# Edits to an antibody Fv designed against BolA

The target was the bacterial DNA-binding transcriptional regulator BolA.

Target sequence: MSGLAELIAERLATLEPVYVELDDDSAAHAGHPGAAGGAGHFSVTIVSHCFSGAPRLARHRAVLDRVADLIPHPVHALAIRAYTPDEYFPAHERTAR

Starting Fv, numbered sequentially along each chain: VH: QVQLQESGPGLVKPSETLSLTCTVSGFSINSHPLHWVRQAPGKGLEWLGVILRIGEPYYNTPFTSRLTISVDTSKNQFSLKLSSVTAADTAVYYCARLTNTPRIHWGQGTLVTVSS VL: EIVLTQSPDFQSVTPKEKVTITCRASQSIDTKLHWYQQKPDQSPKLLIKHASTLQSGIPSRFSGSGSGTDFTLTINSLEAEDAATYYCQQKETFPFTFGQGTKLEIK

In silico complex, binder last:
Amino acid sequence: MSGLAELIAERLATLEPVYVELDDDSAAHAGHPGAAGGAGHFSVTIVSHCFSGAPRLARHRAVLDRVADLIPHPVHALAIRAYTPDEYFPAHERTAR
Amino acid sequence: QVQLQESGPGLVKPSETLSLTCTVSGFSINSHPLHWVRQAPGKGLEWLGVILRIGEPYYNTPFTSRLTISVDTSKNQFSLKLSSVTAADTAVYYCARLTNTPRIHWGQGTLVTVSS
Amino acid sequence: EIVLTQSPDFQSVTPKEKVTITCRASQSIDTKLHWYQQKPDQSPKLLIKHASTLQSGIPSRFSGSGSGTDFTLTINSLEAEDAATYYCQQKETFPFTFGQGTKLEIK
Repeated sequence: MSGLAELIAERLATLEPVYVELDDDSAAHAGHPGAAGGAGHFSVTIVSHCFSGAPRLARHRAVLDRVADLIPHPVHALAIRAYTPDEYFPAHERTAR
Repeated sequence: QVQLQESGPGLVKPSETLSLTCTVSGFSINSHPLHWVRQAPGKGLEWLGVILRIGEPYYNTPFTSRLTISVDTSKNQFSLKLSSVTAADTAVYYCARLTNTPRIHWGQGTLVTVSS
Repeated sequence: EIVLTQSPDFQSVTPKEKVTITCRASQSIDTKLHWYQQKPDQSPKLLIKHASTLQSGIPSRFSGSGSGTDFTLTINSLEAEDAATYYCQQKETFPFTFGQGTKLEIK
């Protein structure tokens, strides 16, 4: 469990996600110069209604804006998977908005 | 320290409602998605559904008409109700936090038998 | 829904041997594949998250690999305590699904 992962999740809270999963992928990139000293490769899956109608680039920008000060140090790389609830929970029983 | 513990009746009659509670300690119940999974004797694991941080549930398709998952934040508990049970619903029921960060935790499981 | 098919369903193995268990997904799940160990009368125990990340407290003889549709759990030099049923699980989309299980027994 990484304190950095918790920090990233806190920053993403302003996107009002219904689901966030963050993973440390640094072991898969061992030996990469940017991984030295604990700086890491992370991937995030984030699900939020705020992505409705937004293209992939806009979703990535919204995520990156929340963690921009952490890149490239201590976050060397961040892989982003951004979904609306309907995209991620396809069998979801819809709740009135 | 994180703990999830299932509780409820071990025997339920056919056509009645199976009702279970998961008591959570070591974290706030509304801080993570929380899941129910079951396992029929000698069979594999079957995911039932999840309740999200904001109290919104999502159910596996076969259970959408019979399953209700709800939360009581004042007791740090979440619950499962499965209506109109049959012998096919006999299983060990687990509650779980399946979010990898900080880490996955499973309850110990509780056997529920559906029998006359 | 995403179907996960494990192979083999059952394997009888000798201690110290290398064991390979596979999990095949019916469509790409990227690396959102997790491996669990379950012993009789116990809850599942997470071994590997995201295809290859070994969990804290899990012996280094366990490793995982793969992405997309084909995934492998490897036990390098099997110990007697590794006799259990192993499940893969995908978390790419709901409903989360499990493979049917692979039971390992010691000869």

All structures and binding outcomes described here were computed rather than measured.

## Trial 1: heavy Val59 and light Trp96

Valine in place of heavy Tyr59 and tryptophan in place of light Phe96 left predicted binding level with the starting design, the initial reference. Marginal contacts gave way to a backbone hydrogen bond between heavy Val59 and target Glu93, and to packing of light Trp96 against target Tyr19, without evident benefit.

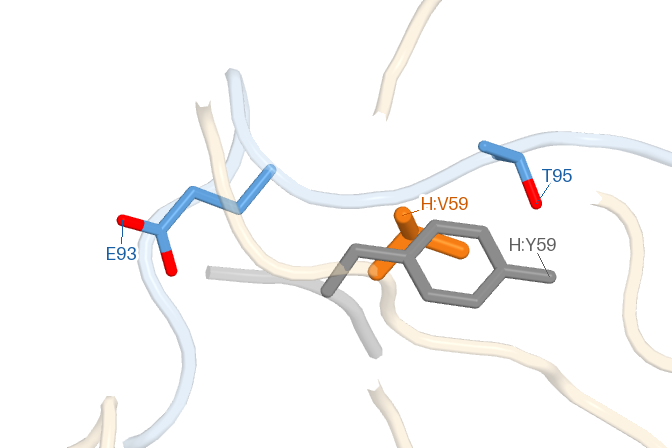
Valine (orange) in place of heavy Tyr59 (gray), with target Glu93 and Thr95 (blue). In every panel, a dashed line is a polar contact in that particular model; the text follows the consensus of the predictions, so the two can differ.

## Trial 2: heavy Ser57

Serine in place of heavy Pro57 made little predicted difference. This CDR-H2 position appeared peripheral: proline had no stable contact, and serine only grazed target Thr95 and Ala96.

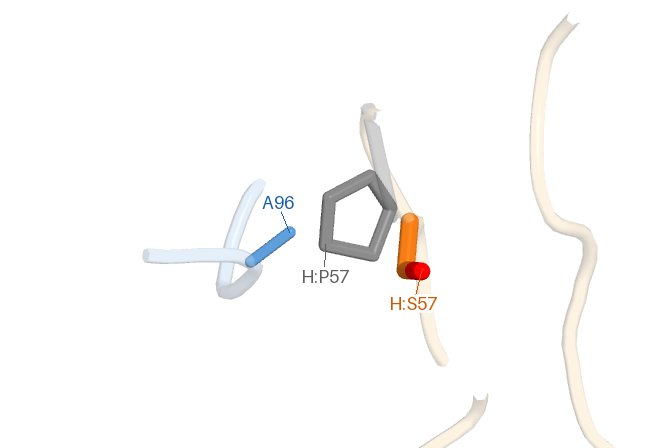
Serine in place of heavy Pro57, with target Ala96.

## Trial 3: heavy Tyr32 and Gly102

With tyrosine in place of heavy His32 and glycine in place of heavy Pro102, predicted binding was about the same. Neither new residue engaged BolA, but the pose shifted. Heavy Asn100 and Thr101 lost hydrogen bonds, perhaps offset by new contacts with target Pro17, Tyr19 and Val20.

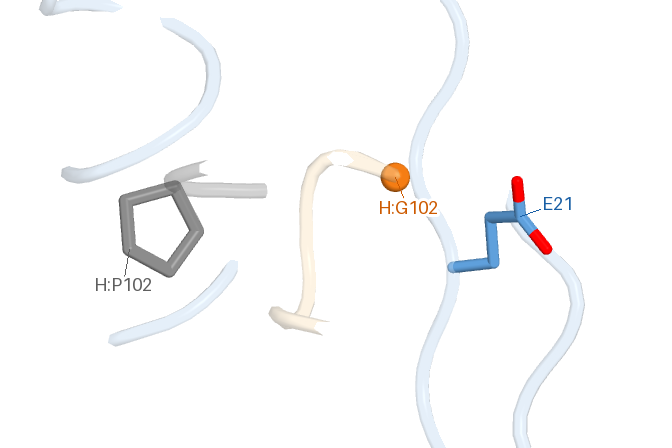
Glycine in place of heavy Pro102, with target Glu21 and the old binder overlaid on the new pose.

## Trial 4: light Asn91

The variant with asparagine in place of light Lys91 was predicted to bind worse. This CDR-L3 lysine had formed a salt bridge with Glu21 on a target strand. A shorter, neutral side chain cannot replace that pairing, a plausible cause, although the variant could not be placed reliably on BolA.

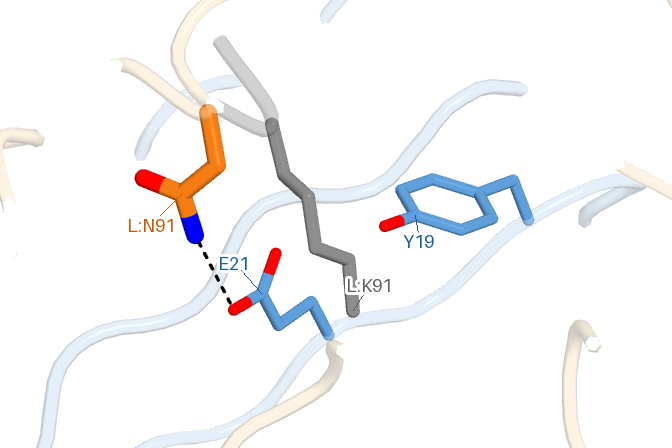
Asparagine in place of light Lys91, with target Tyr19 and Glu21.

## Trial 5: heavy Tyr33 and light Ser32

Tyrosine in place of heavy Pro33 and serine in place of light Lys32 gave a design predicted to bind far better, which became the reference. In CDR-H1, proline had rested against target Tyr19; tyrosine also reached target Val20 and hydrogen-bonded to its backbone. In CDR-L1, serine removed a positive charge beside target Arg81, which gained a hydrogen bond with light Thr31. Wider coverage of the strand and relief of repulsion may both have contributed.

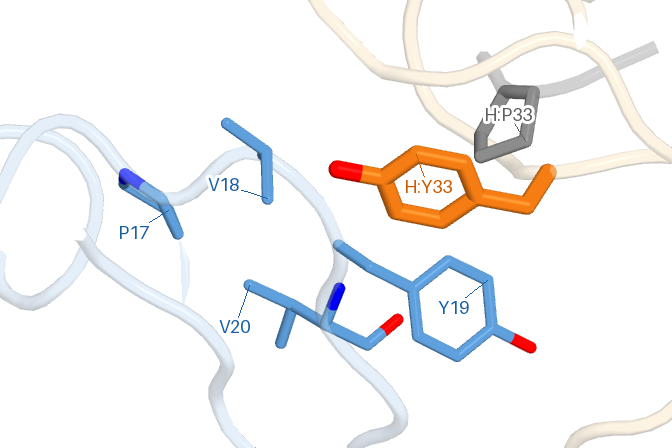
Tyrosine in place of heavy Pro33, with target Pro17 through Val20.

## Trial 6: heavy Ala33 and Pro50

Alanine in place of heavy Tyr33 and proline in place of heavy Val50 worsened predicted binding. Alanine still met target Tyr19 but lost the packing and hydrogen bond at target Val20. Proline gave up a faint contact with target Tyr19 and may have strained CDR-H2, so either edit could have been responsible.

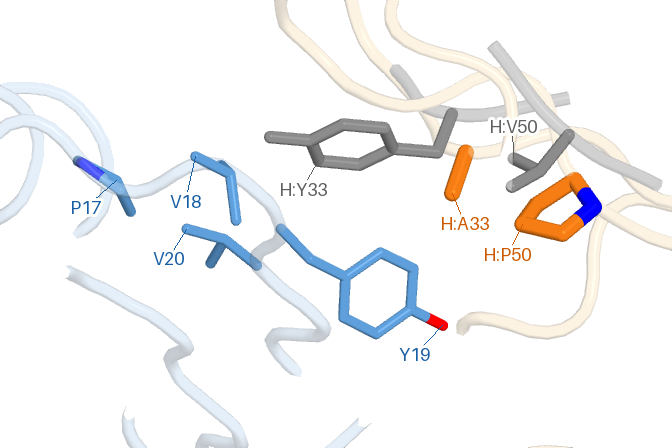
Alanine in place of heavy Tyr33 and proline in place of heavy Val50, with target Pro17 through Val20.

## Trial 7: heavy Met33 and light Asn49

Carrying methionine in place of heavy Tyr33 and asparagine in place of light Lys49, the Fv was predicted to bind worse. Methionine lay against target Tyr19 and Val20 but offered neither a ring nor the hydrogen bond. The framework asparagine hydrogen-bonded to target Asp23 but lacked lysine's salt bridge with target Asp25. Either loss could have mattered.

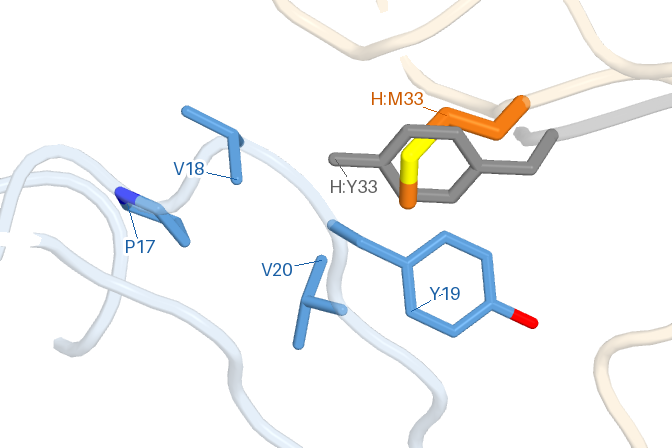
Methionine in place of heavy Tyr33, with target Pro17 through Val20.

## Trial 8: heavy Tyr53

Predicted binding was worse with tyrosine in place of heavy Arg53. The backbone hydrogen bond between this CDR-H2 residue and target Val18 disappeared, and tyrosine found no lasting contact. The side chain may therefore have acted indirectly, by influencing how the loop sat.

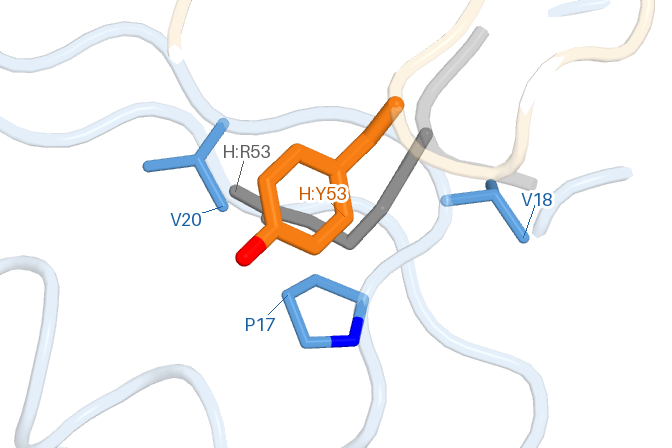
Tyrosine in place of heavy Arg53, with target Pro17, Val18 and Val20.

## Trial 9: heavy Tyr53 and light Ile92

A design combining tyrosine in place of heavy Arg53 with isoleucine in place of light Glu92 was predicted to bind far worse. The CDR-L3 glutamate had packed against target Tyr83 and hydrogen-bonded to it. No dependable pose emerged for the variant, but the larger decline than in trial 8 suggested an added cost from isoleucine.

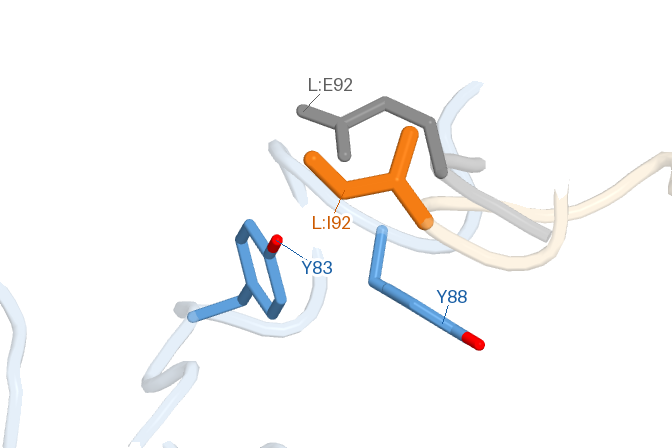
Isoleucine in place of light Glu92, with target Tyr83 and Tyr88.

## Trial 10: light Met92

Methionine in place of light Glu92 made predicted binding far worse. The hydrogen bond to target Tyr83 was lost, and methionine merely brushed that residue and target Tyr88. Together with trial 9, this suggested that the site suited a polar side chain more than a hydrophobic one.

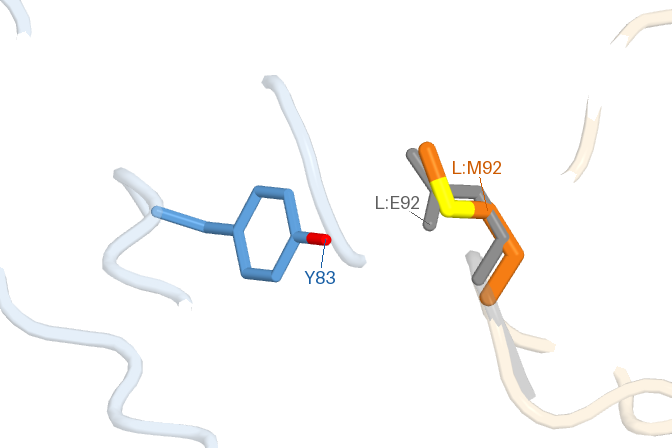
Methionine in place of light Glu92, with target Tyr83.

## Trial 11: heavy Ser99 and light Trp96

Serine in place of heavy Thr99 and tryptophan in place of light Phe96 scarcely altered predicted binding. The smaller CDR-H3 residue loosened its contact with target Glu21. Tryptophan exchanged packing against target Tyr19 and Tyr88 for a hydrogen bond to the latter, possibly balancing the losses.

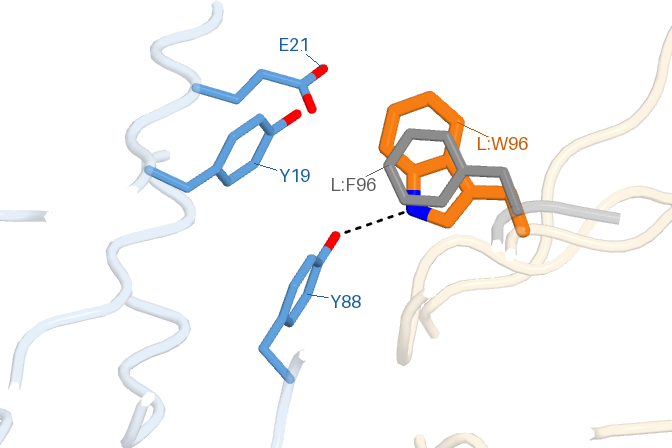
Tryptophan in place of light Phe96, with target Tyr19, Glu21 and Tyr88.

## Trial 12: heavy Trp56 and His101

With tryptophan in place of heavy Glu56 and histidine in place of heavy Thr101, the Fv was predicted to bind about as well as the reference. Tryptophan added a contact with Ala96, near the target's C-terminus. Histidine preserved threonine's packing against target Ala5 and Leu22 but not its hydrogen bond to the latter's backbone. These effects may have been small or offsetting.

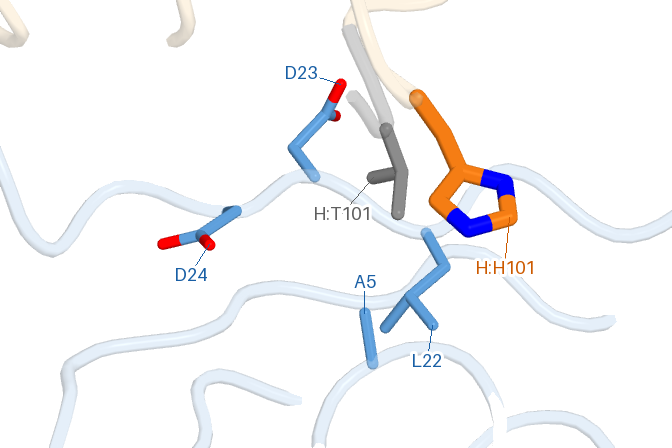
Histidine in place of heavy Thr101, with target Ala5 and Leu22 through Asp24.

## Trial 13: heavy Val100 and light Gly94

The variant with valine in place of heavy Asn100 and glycine in place of light Phe94 was predicted to bind better and became the reference. Valine, in CDR-H3, stayed against target Asp23 without asparagine's hydrogen bonds. Glycine, in CDR-L3, kept the backbone hydrogen bond with target Tyr88 but surrendered packing against target Tyr19, Tyr88 and Phe89.

These local losses did not explain the gain. The loops may have settled more favorably, since heavy Tyr33 now reached target Val18, light Ser32 hydrogen-bonded to target Arg81, and light Lys49 bonded to the backbone of target Asp24. Neither edit was tested alone.

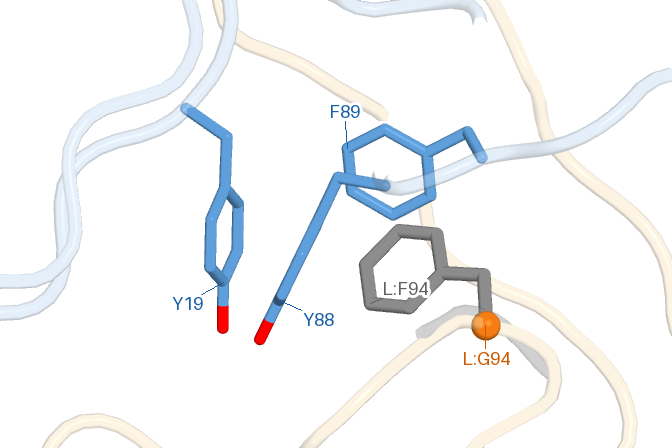
Glycine in place of light Phe94, with target Tyr19, Tyr88 and Phe89.

## Trial 14: heavy Val52 and Ala59

Valine in place of heavy Leu52 and alanine in place of heavy Tyr59 led to worse predicted binding. Valine retained contact with target Tyr19 and Phe89 and added Val18, while alanine's backbone bonded to target Glu93 instead of His92. Heavy Tyr33, Tyr58 and Val100 all lost contacts, suggesting that smaller CDR-H2 side chains disturbed the wider fit.

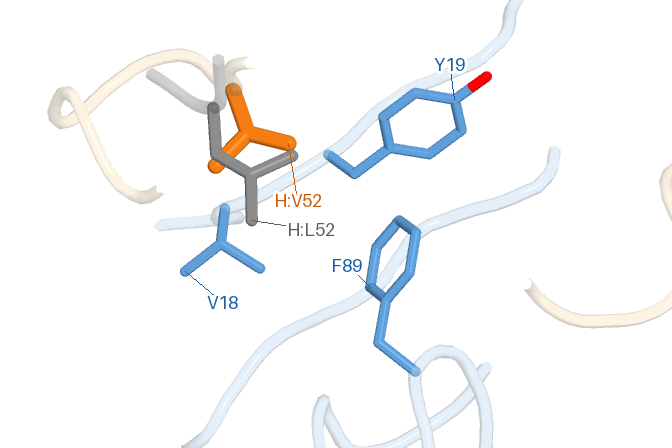
Valine in place of heavy Leu52, with target Val18, Tyr19 and Phe89.

## Trial 15: heavy Phe33 and light Tyr96

Phenylalanine in place of heavy Tyr33 and tyrosine in place of light Phe96 left predicted binding essentially unchanged. Phenylalanine covered target Val18 through Val20 without the hydrogen bond, suggesting that the ring mattered more than the hydroxyl. However, new hydrogen bonds from light Tyr96 to target Tyr19, Glu21 and Tyr88 could have masked a cost.

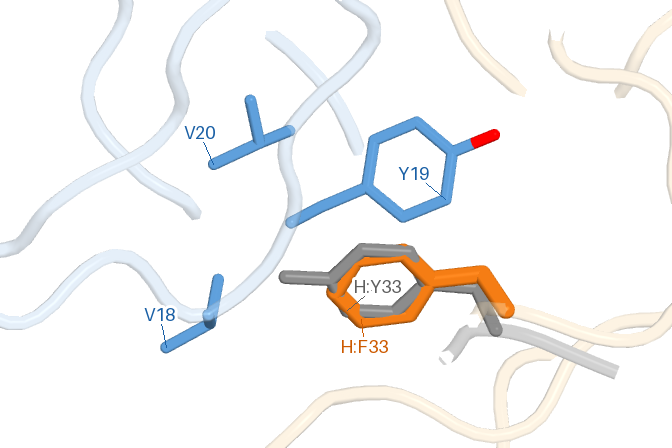
Phenylalanine in place of heavy Tyr33, with target Val18 through Val20.

## Trial 16: light Tyr49 and His92

With tyrosine in place of light Lys49 and histidine in place of light Glu92, predicted binding held steady. Tyrosine kept the hydrogen bond to the backbone of target Asp24, but salt bridges to target Asp25 and Arg81 disappeared, as did the hydrogen bond to target Tyr83. The contacts did not explain this tolerance, though histidine's polarity may have distinguished it from methionine and isoleucine.

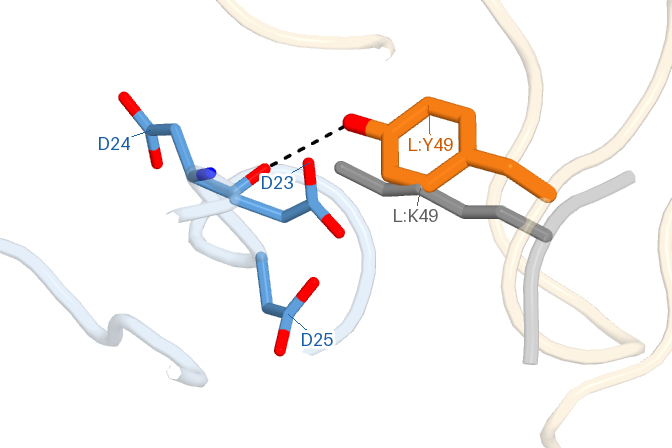
Tyrosine in place of light Lys49, with target Asp23 through Asp25.

## Trial 17: light Asp31

Aspartate in place of light Thr31 yielded a design predicted to bind better, and it became the reference. Threonine had made no persistent contact in the previous reference, whereas aspartate formed a salt bridge with target Arg81. This complementary charge in CDR-L1 probably outweighed hydrogen bonds lost elsewhere, including that between heavy Tyr33 and target Val20.

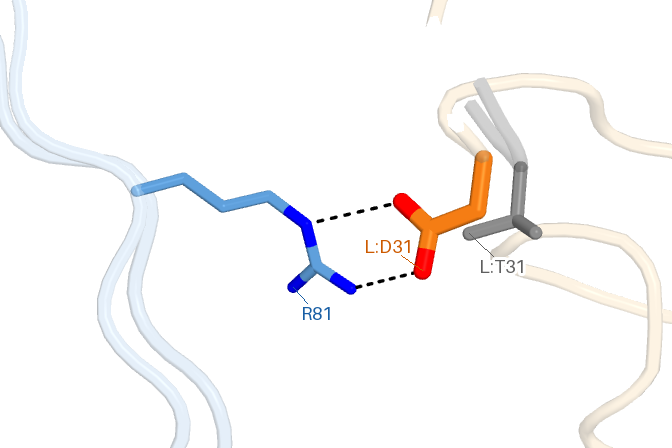
Aspartate in place of light Thr31, with target Arg81.

## Trial 18: heavy Tyr100 and Ile102

Given tyrosine in place of heavy Val100 and isoleucine in place of heavy Pro102, the Fv was predicted to bind worse. Tyrosine met target Ala9 and Leu22 instead of Asp23, and isoleucine lost proline's packing against target Met1. Heavy Thr101 also lost a hydrogen bond to the backbone of target Leu22. Added bulk or the removal of proline may have reshaped CDR-H3.

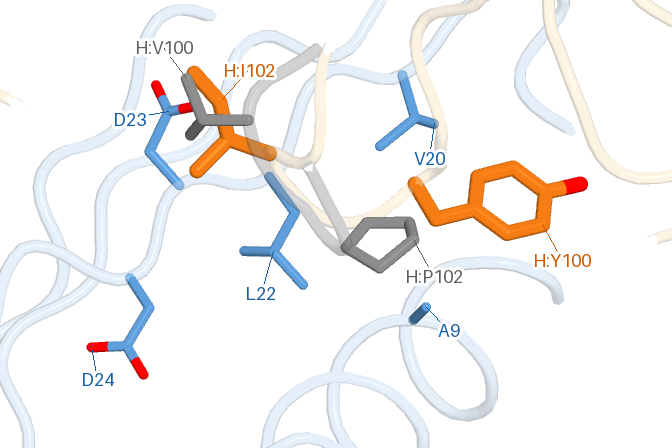
Tyrosine in place of heavy Val100 and isoleucine in place of heavy Pro102, with target Ala9, Leu22 and Asp23 and the old binder overlaid on the new pose.

## The final design

The trial 17 design was the best overall and was predicted to bind far better than the start. It carried forward heavy Tyr33 and Val100 and light Asp31, Ser32 and Gly94, and its interface was modelled with confidence.

Final sequence: VH: QVQLQESGPGLVKPSETLSLTCTVSGFSINSHYLHWVRQAPGKGLEWLGVILRIGEPYYNTPFTSRLTISVDTSKNQFSLKLSSVTAADTAVYYCARLTVTPRIHWGQGTLVTVSS VL: EIVLTQSPDFQSVTPKEKVTITCRASQSIDDSLHWYQQKPDQSPKLLIKHASTLQSGIPSRFSGSGSGTDFTLTINSLEAEDAATYYCQQKETGPFTFGQGTKLEIK

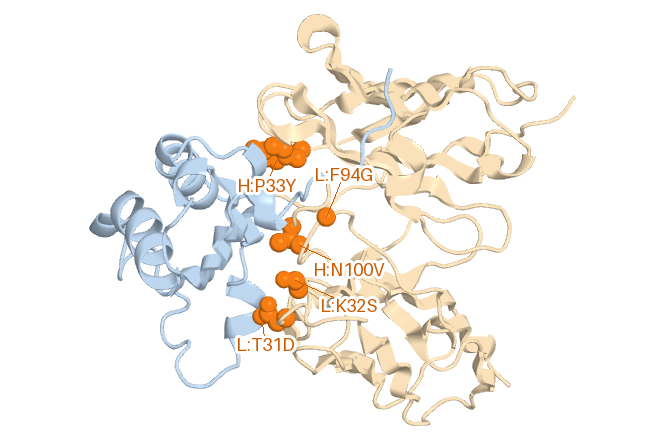
The final complex, with BolA in pale blue, the Fv in pale orange and side chains that differ from the start as orange spheres.

## What the predictions favored against BolA

Along target Val18 through Val20, the predictions favored an aromatic residue at heavy position 33, although it was always edited alongside another site. Heavy Arg53 bonded to the same strand through its backbone, while heavy Leu52, heavy Tyr58 and light Phe96 packed around target Phe89.

Charge complementarity was also favored: light Lys91 opposite target Glu21, and light Asp31, beside a small neutral light Ser32, opposite target Arg81. Light position 92, next to target Tyr83, appeared to need polarity but not necessarily charge. Compact heavy Val100 and light Gly94 were favored as a pair, and backbone hydrogen bonds joined heavy Thr101 to target Leu22 and light Gly94 to target Tyr88.

The predictions argued against neutral asparagine at light 91, hydrophobic residues at light 92 and tyrosine at heavy 53. Less directly, paired edits cautioned against lysine at light 32, nonaromatic residues at heavy 33, shrinking heavy 52 and 59 together, and enlarging heavy 100 and 102 together.